A lysine on one strand of the target, the lysine-specific metallo-endopeptidase domain-containing protein from Phyllobacteriaceae, meets both a glutamate and a phenylalanine of the starting antibody Fv. The site extends along this strand, onto nearby loops and across the face of a helix.

Target sequence: MANTAIAGKNDAEWNPPVRFDHSYAGKLTVIYLPQKQVVTACAKLFSKYGVSATSSLVQRGCAAITGRTSCTVIVIDKTYALATPKAVLRHETGHCNGWAADHPN

Starting Fv: VH: EVQLVQSGAEVKKPGSSVKVSCKASGGTLSTLRLSWVRQAPGQGLEWMGGIFTFLDVPNYAQKFQGRVTITADESTSTAYMELSSLRSEDTAVYYCAREDEDPFALDIWGQGTLVTVSS VL: NFMLTQPHSVSESPGKTVTISCTRSSGSLNRFNLYWYQQRPGSAPTTVIYRGSERPSGVPDRFSGSIDSSSNSASLTISGLKTEDEADYYCQSVDEILNINVFGGGTKLTVL

Predicted structure:
């Protein structure tokens, strides 16, 4: 179980800007994994869909556009580094909505 | 021309397990996820779970969590669904189906495998 | 999770039009989470509508789909009914967060 005493402490720090912070207009595929598997899974996702992104921020999750109206996100299945799975999902959905990988404001 | 060919019908006793295979020919086992769907006699379709083959990560419908194991072997282009602790209610035709990334439908189905659970 | 409710059966004469409904109990239907399948006796299902209203290649244009967001329901409409349309029809939707597919209970279409 996640440590609920500190779970979600940093969640707001992960939120995308408002213009990207909405439901995805397409099919969203969400894959939950233990944190130990996330980096490797994200590398496989990026390789499959031709994304050259490095793993600089993939410790908790990642997103890739997988079709014209399709996005796939990989998300930690338990709280990691004070971010909950829900906060990571919201963050990665922002990338599906056009938020660039370097997280501009 | 992708086809999914499933293993043959099986007769099983209550309490045992069954493992159904699904082999892709003319293409890949999945584009995103390979799913398993069953249909009891005279009943509707019921999604059991699937596997994201490129990640080797299954996901299961809540009803089957703990009884079903879905695996894939990309080197043989074959997926497997194993259902344990069989009961008479598990008598059904079991289908594998390939989930299309675009348009996101279950677009290619195997021929189905009848599993009969009887004493 | 949610349920998809369909009428158990519908019937209509050749040449006429039939509509099959599908209502989702919780969470919203939209064009990205709604599909329709046709299943003839003894056969695997085939897709007739995806993205709420689009047809795969080879599906005649007399098959159409729509979504009514106010009632959270979808409709499959088959015009110009032919005897070969006699089949079971299933709607399917998705819980996008959990990646769980859910089928409706199915509707038996009889063409008399």
């Amino acid at each position: 179980m996640a440590n609920t005493a500190i779970a979600g402490k940093n969640d707001a720090e992960w939120n995308p800007p408002v213009r990207f912070d909405h439901s995805y207009a397409g099919k969203l595929t969400v894959i939950y994994l233990p944190q130990k598997q996330v980096v490797t899974a994200c590398a496989k996702l990026f390789s499959k869909y031709g994304v050259s992104a490095t793993s600089s921020l993939v410790q908790r999750g990642c997103a890739a556009i997988t079709g014209r109206t399709s996005c796939t996100v990989i998300v930690i299945d338990k709280t990691y580094a004070l971010a909950t799975p829900k906060a990571v999902l919201r963050h990665e959905t922002g990338h599906c909505n056009g938020w660039a990988a370097d997280h501009p404001n | 021309e992708v086809q999914l060919v499933q293993s043959g019908a099986e007769v099983k006793k209550p309490g045992s397990s069954v493992k159904v295979s699904c082999k892709a020919s003319g293409g890949t086992l999945s584009t995103l996820r390979l799913s398993w769907v069953r249909q009891a006699p005279g009943q509707g379709l019921e999604w059991m779970g699937g596997i994201f083959t490129f990640l080797d990560v299954p996901n299961y419908a809540q009803k089957f969590q703990g009884r079903v194991t879905i695996t894939a072997d990309e080197s043989t282009s074959t997926a497997y669904m194993e259902l344990s602790s069989l009961r008479s209610e598990d008598t059904a035709v079991y289908y594998c189906a390939r989930e299309d990334e675009d348009p996101f439908a279950l677009d290619i189905w195997g021929q189905g495998t009848l599993v009969t659970v009887s004493s | 999770n949610f349920m998809l409710t369909q009428p158990h059966s519908v019937s209509e004469s050749p040449g006429k039009t039939v509509t099959i409904s599908c209502t989702r109990s919780s969470g919203s239907l939209n064009r990205f989470n709604l599909y329709w399948y046709q299943q003839r006796p003894g056969s695997a299902p085939t897709t007739v509508i995806y993205r709420g209203s689009e047809r795969p290649s080879g599906v005649p244009d007399r098959f159409s789909g729509s979504i009514d967001s106010s009632s959270n329901s979808a409709s499959l409409t088959i015009s110009g009914l032919k005897t070969e349309d006699e089949a079971d029809y299933y709607c399917q939707s998705v819980d996008e967060i959990l990646n769980i597919n859910v089928f409706g209970g199915g509707t038996k279409l009889t063409v008399l």

All structures and changes in binding described here are computed, and none has been checked by experiment. Antibody residues are marked HC (heavy chain) or LC (light chain) and numbered sequentially along each chain; unmarked residues, such as that lysine, Lys27, belong to the target. Each mutant is made from and compared with the working design, initially the starting Fv.

The first mutant combines HC Phe54→Ser, HC Leu55→Thr, HC Asp102→Ile and LC Phe32→Glu, and its predicted binding is far weaker. The original residues cover helix residues Ala41, Lys44, Leu45 and Lys48 from CDR-H2, pair with Arg68 from CDR-H3, and lie against Ala25, Gly26 and Thr69 from CDR-L1. The mutant cannot be placed reliably, plausibly because so much nonpolar surface disappears along with the salt bridge.

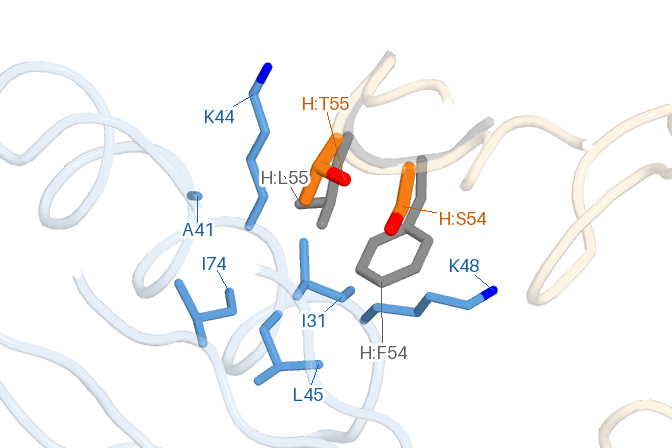
HC Leu55→Thr and HC Phe54→Ser are overlaid on the earlier pose near Ala41, Lys44, Leu45 and Lys48, with old side chains gray, new ones orange and target residues blue. In every panel, a dashed line is a polar contact in that particular model; the description keeps to bonds found in a majority of the models.

HC Glu101→Asp with LC Phe32→Tyr gives a better predicted binder. The shorter CDR-H3 acid keeps its hydrogen bond and packing with Tyr49 and adds contact with Thr66, while the tyrosine covers the same loop residues as the phenylalanine. HC Leu32 also settles against Thr29. The fit appears closer, though neither mutation can be credited alone, and both enter the working design.

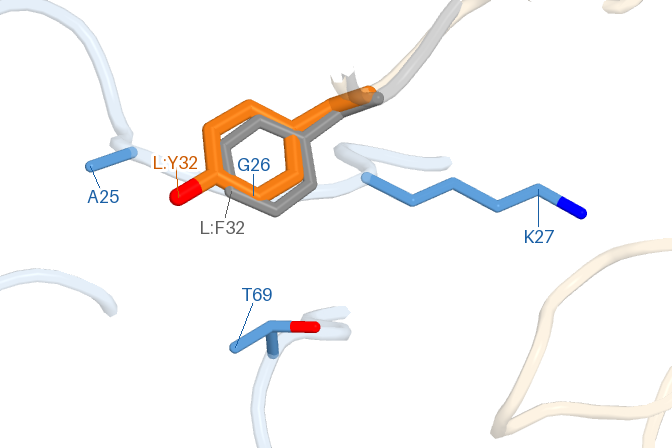
LC Phe32→Tyr is shown with Ala25, Gly26, Lys27 and Thr69.

The pair HC Pro103→Thr and LC Leu98→Thr is predicted to be neutral and is not retained. Neither position, in CDR-H3 and CDR-L3 respectively, engages the target consistently before or after. HC Asp101 loses its hold on Tyr49 while HC Phe54 gains contact with that ring, changes that may offset each other.

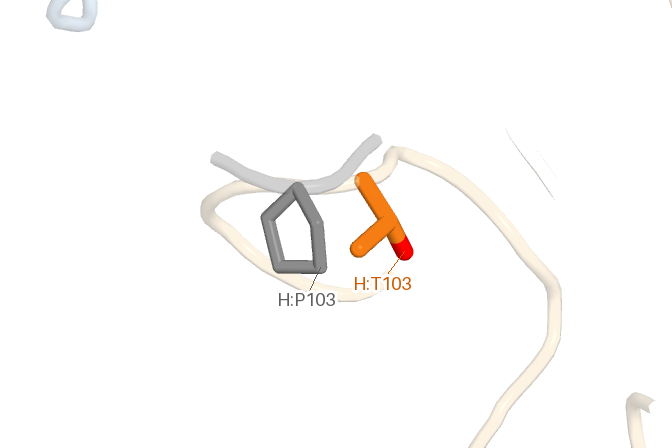
HC Pro103→Thr is shown with no target residue near enough to draw.

Predicted binding is stronger with HC Asp56→Gly, LC Asn33→Thr, LC Glu96→Ser and LC Ile97→Leu. LC Thr33 gains packing against Lys27. In CDR-L3, where the glutamate only grazed the strand, LC Ser96 rests on Leu28 and hydrogen-bonds to its backbone; LC Asn30 also gains a bond to the Gly26 backbone. HC Gly56 stays out of contact and LC Leu97 remains marginal. Short polar side chains seem to suit this exposed backbone, and all four mutations are carried forward.

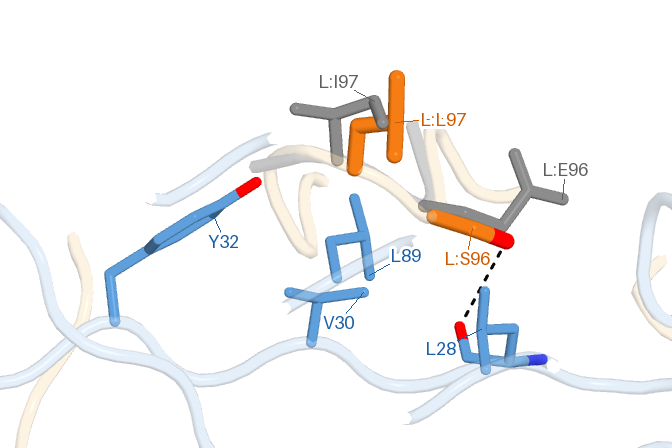
LC Glu96→Ser and LC Ile97→Leu appear beside Leu28, Val30, Tyr32 and Leu89.

Together, HC Leu32→His and HC Phe54→Asp are predicted to be deleterious. The histidine preserves contact with Thr29. The aspartate forms a salt bridge with Lys48, as does HC Asp101, but gives up the ring's packing on Lys44 and Leu45, and the HC Thr31 backbone loses its bond to Tyr49. Charge pairing on an exposed helix probably compensates poorly for lost hydrophobic cover.

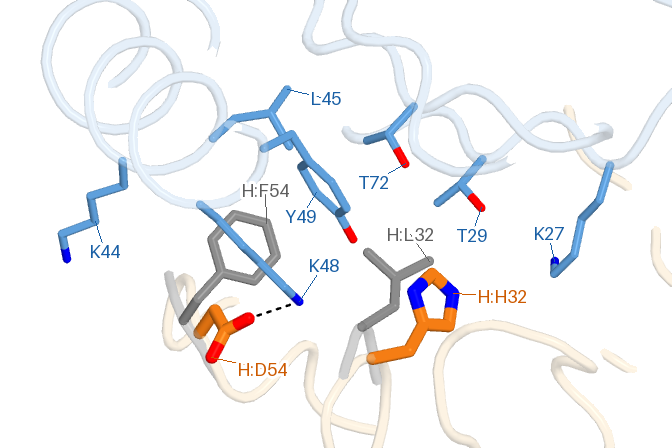
HC Phe54→Asp and HC Leu32→His are shown with Thr29, Lys44, Leu45, Lys48 and Tyr49.

The mutant carrying HC Thr31→Ser and LC Tyr32→Gly is a poorer predicted binder. The CDR-H1 serine keeps the backbone hydrogen bond to Lys48 but not that to Tyr49. Glycine only skims Ala25 and Gly26 and no longer reaches Thr69, so removal of the ring is a likely contributor.

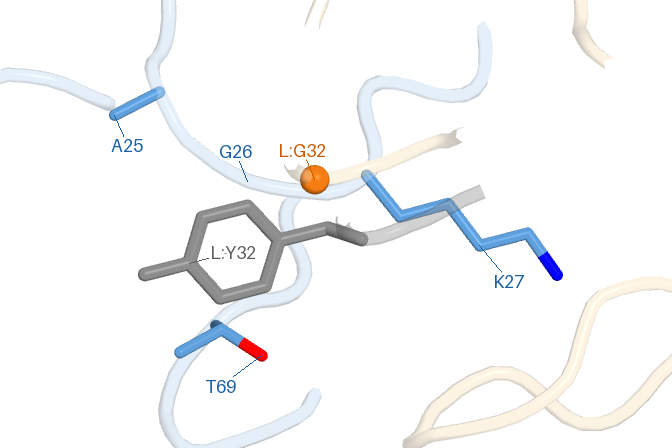
LC Tyr32→Gly is drawn against Ala25, Gly26, Lys27 and Thr69.

With HC Asp101→Ser and LC Asn99→Ile, predicted binding is much weaker. The serine exchanges packing on Thr66 for hydrogen bonds with Thr66 and Ser70. The isoleucine lies against Thr29 and Val30 but cannot reproduce the asparagine's bond to the Val30 backbone, and HC Leu32 leaves Thr29. Covering a backbone polar group without supplying a partner may account for part of the loss.

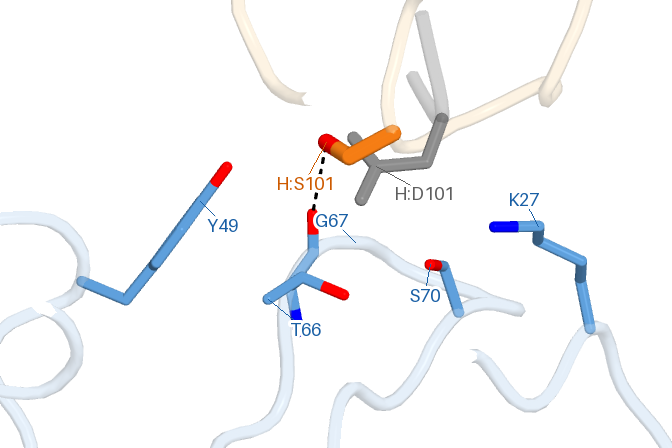
HC Asp101→Ser is shown among Tyr49, Thr66, Gly67 and Ser70.

Combining HC Phe52→Ile, HC Asp101→Glu, HC Phe104→Thr and LC Asn99→His yields a poorer predicted binder. The isoleucine retains Ile31 but loses Thr29, the glutamate only brushes Thr66, and the histidine trades the Val30 backbone bond for contact with Thr29. HC Thr104 newly meets Lys27, but HC Arg33 brings a like charge near that lysine and other heavy-chain contacts lapse. The cost cannot be assigned to one mutation.

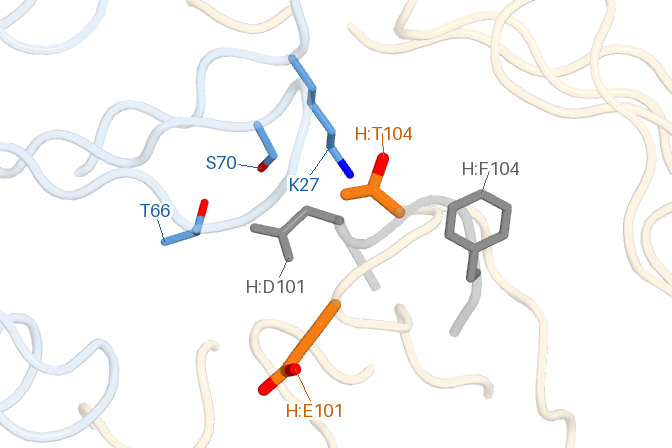
HC Asp101→Glu and HC Phe104→Thr appear near Lys27, Thr66 and Ser70, with the old binder overlaid on the new pose.

LC Tyr32→Arg plus LC Arg51→Lys weakens predicted binding. In CDR-L2, the lysine hydrogen-bonds to Thr69, which its predecessor hardly reached. LC Arg32 keeps Gly26 and Thr69 but loses Ala25, suggesting that a flexible cation covers these loops less well than a flat ring, particularly with Lys27 nearby.

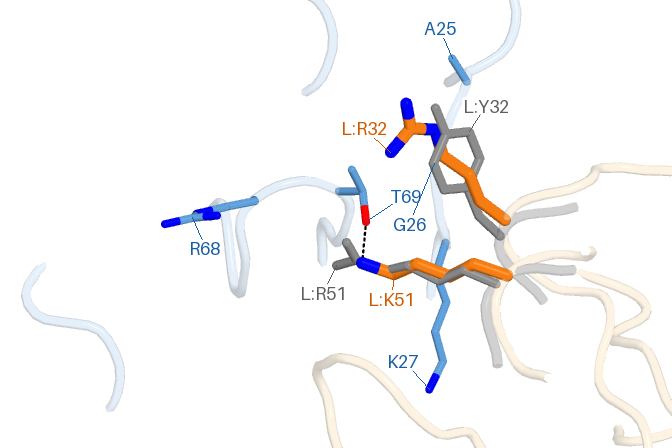
LC Tyr32→Arg and LC Arg51→Lys are shown with Ala25, Gly26, Arg68 and Thr69.

The set HC Thr31→Gln, HC Leu55→Asp, LC Asn30→Gln and LC Thr33→Glu is predicted to be strongly deleterious. No dependable complex emerges, so only the old contacts offer clues. Carboxylates replace a leucine seated on Ile31, Ala41 and Lys44 and a threonine lying against Lys27, and could be costly to bury. The glutamines alter positions that hydrogen-bonded to Lys48, Tyr49 and Gly26.

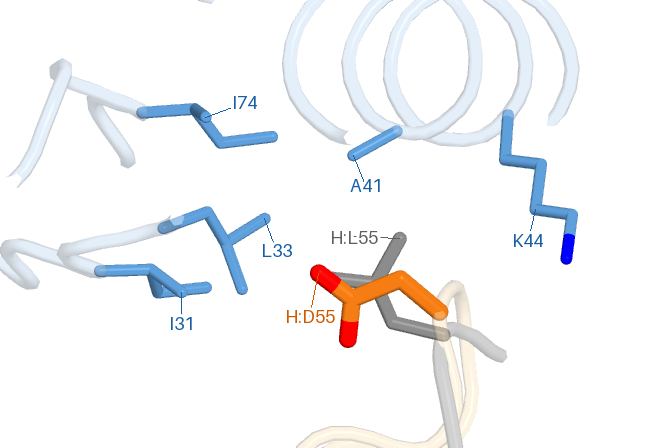
HC Leu55→Asp is overlaid on the earlier pose beside Ile31, Leu33, Ala41 and Lys44.

A mutant with HC Phe104→Trp, LC Asn30→Asp, LC Tyr32→Leu and LC Leu97→Ile has weaker predicted binding. Tryptophan adds packing on Lys27 and Thr29, and LC Ile97 stays peripheral. However, the aspartate loses the Gly26 backbone bond, perhaps because its side chain lacks a hydrogen-bond donor, and LC Leu32 abandons Ala25 and Thr69. These CDR-L1 losses appear to outweigh the added packing.

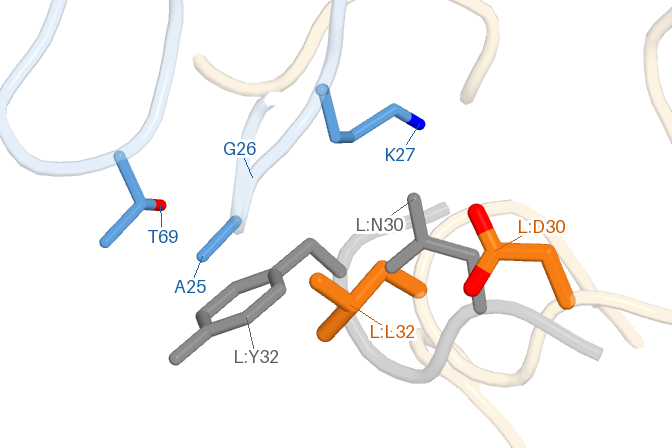
LC Tyr32→Leu and LC Asn30→Asp are drawn with Ala25, Gly26, Lys27 and Thr69.

Introducing LC Tyr32→Phe and LC Ser96→Phe produces a poorer predicted binder. LC Phe32 keeps the tyrosine's contacts, whereas LC Phe96 still touches Leu28 but loses the bond to its backbone. That bond is the visible difference, although the missing tyrosine hydroxyl may also matter.

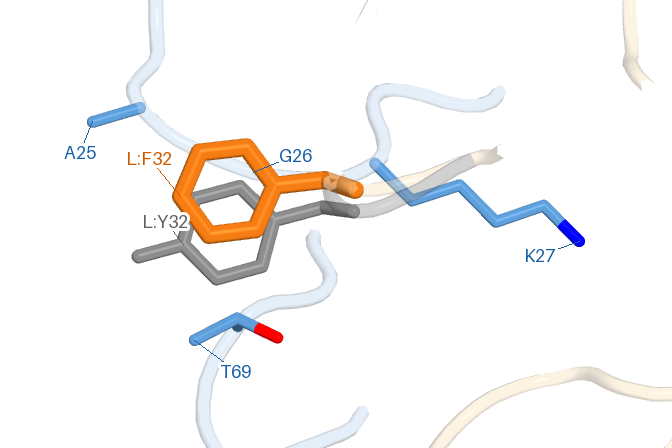
LC Tyr32→Phe appears beside Ala25, Gly26, Lys27 and Thr69.

Predicted binding is far weaker for HC Phe54→Leu, HC Val57→Leu, LC Tyr35→Phe and LC Ser96→Ala, and the bound orientation is uncertain. Although individually conservative, these mutations remove the ring on the helix, enlarge the residue against Leu33, and delete hydroxyls near Lys27 and at the Leu28 backbone. Hydrophobicity alone seems insufficient without matching shape and hydrogen bonding.

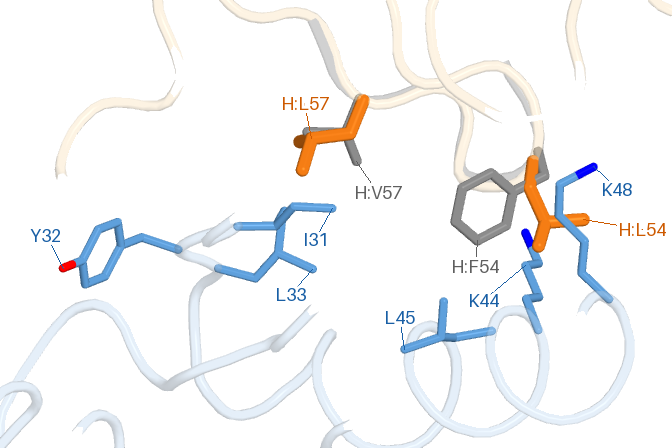
HC Phe54→Leu and HC Val57→Leu are overlaid on the earlier pose near Leu33, Lys44, Leu45 and Lys48.

HC Leu32→Thr, HC Phe54→Asp, LC Ser96→Val and LC Asn99→Phe make a much poorer predicted binder. Its placement is too uncertain to define new contacts. The side chains that bonded to the Leu28 and Val30 backbone become nonpolar, while those that covered Thr29 and the helix become polar, which probably mismatches both regions.

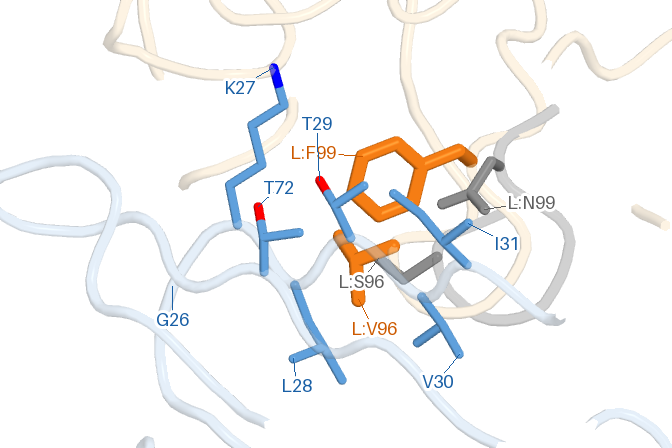
LC Asn99→Phe and LC Ser96→Val are overlaid on the earlier pose along Leu28, Thr29, Val30 and Ile31.

The pair HC Phe104→Gly and LC Leu98→Thr is predicted to be beneficial. The phenylalanine has no persistent contact in the working design, whereas the glycine backbone hydrogen-bonds to Lys27. LC Thr98 remains off the target, but LC Leu97 now rests on Val30, and LC Ser96 bonds backbone to backbone with Val30 in place of its bond to Leu28. Because LC Leu98→Thr was earlier part of a neutral pair, the glycine is the likelier cause, perhaps by allowing a closer approach, but it is not tested alone. Both join the working design.

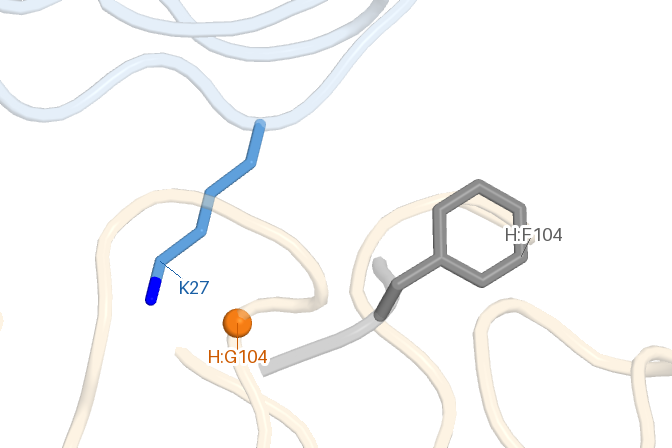
HC Phe104→Gly is shown beside Lys27, with the old binder overlaid on the new pose.

With HC Arg33→Glu, LC Tyr32→Gly, LC Ser96→Glu and LC Leu97→Ile, predicted binding is much weaker. HC Glu33, like the arginine, finds no lasting partner, and the light-chain replacements retain only glancing contact with the loop and strand. The salt bridge from HC Glu99 to Lys27 disappears, as do the HC Asp101 bond to Tyr49 and its packing on Thr66. Despite new contacts at Thr69 and Ser70, the interface appears broadly loosened.

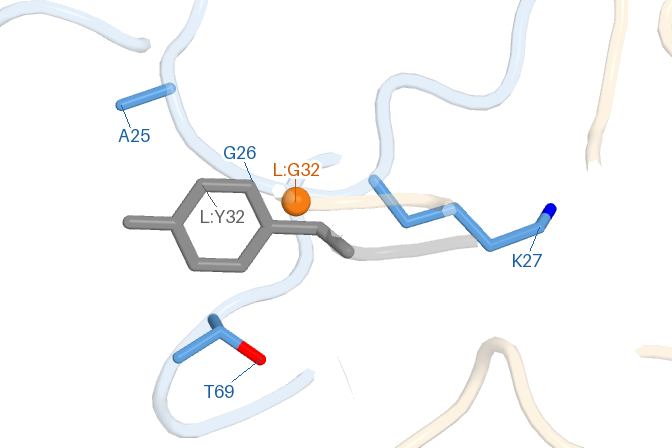
LC Tyr32→Gly is shown near Ala25, Gly26, Lys27 and Thr69.

HC Ser30→Asn and HC Thr31→Ser leave predicted binding essentially unchanged and are not adopted. The backbone bond from HC position 31 to Lys48 survives, and the asparagine adds its own bond to that lysine. Such an exposed hydrogen bond may offer little advantage over water.

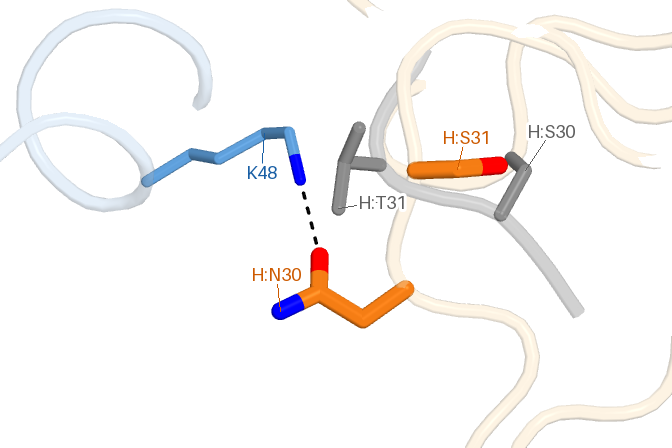
HC Thr31→Ser and HC Ser30→Asn are drawn with Lys48.

The combination of HC Phe54→Met, HC Val57→Met, HC Asp101→Val and LC Asn30→Ala is predicted to be highly deleterious, and no reliable binding geometry results. Flexible methionines replace the residues on the helix and Leu33, while valine and alanine cannot supply the side-chain hydrogen bonds to Tyr49 and Gly26. Any of these changes could contribute.

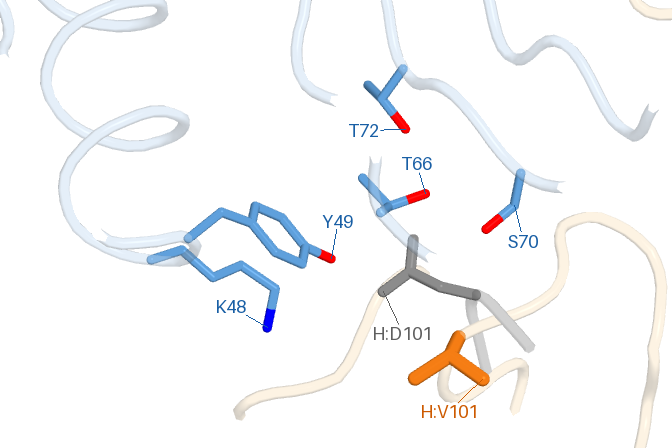
HC Asp101→Val is overlaid on the earlier pose among Lys48, Tyr49, Thr66 and Ser70.

The best design overall carries HC Asp56→Gly, HC Glu101→Asp, HC Phe104→Gly, LC Phe32→Tyr, LC Asn33→Thr, LC Glu96→Ser, LC Ile97→Leu and LC Leu98→Thr. It is a far better predicted binder than the starting Fv, and its interface is modeled with confidence.

Final Fv: VH: EVQLVQSGAEVKKPGSSVKVSCKASGGTLSTLRLSWVRQAPGQGLEWMGGIFTFLGVPNYAQKFQGRVTITADESTSTAYMELSSLRSEDTAVYYCAREDDDPGALDIWGQGTLVTVSS VL: NFMLTQPHSVSESPGKTVTISCTRSSGSLNRYTLYWYQQRPGSAPTTVIYRGSERPSGVPDRFSGSIDSSSNSASLTISGLKTEDEADYYCQSVDSLTNINVFGGGTKLTVL

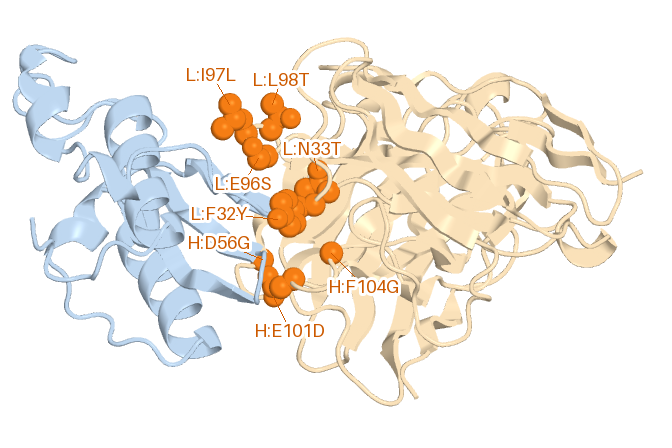
The final complex shows the target in pale blue and the binder in pale orange, with side chains that differ from the start as orange spheres.

The predictions favor hydrophobic cover on the helix and compact polar groups along the exposed strand, although each preference is inferred from mutations made in combination. In CDR-H2, this means aromatic HC Phe52 on Thr29 and Ile31, aromatic HC Phe54 on Lys44, Leu45 and Lys48, and aliphatic HC Leu55 and HC Val57 over Ile31, Ala41 and Leu33. The backbone from Gly26 to Val30 is best matched by the small hydrogen-bonding residues LC Asn30, LC Ser96 and LC Asn99, with LC Leu97 alongside and the ring of LC Tyr32 spanning Ala25, Gly26 and Thr69. Around Lys27, the favored arrangement combines the charge of HC Glu99, the backbone of HC Gly104 and the packing of LC Thr33, while the short acid HC Asp101 fits between Tyr49 and Thr66. The predictions argue against replacing the CDR-H2 hydrophobes with small polar or acidic residues, removing the ring at HC position 54 or LC position 32, and putting bulky or nonpolar side chains where the light chain bonds to the target backbone.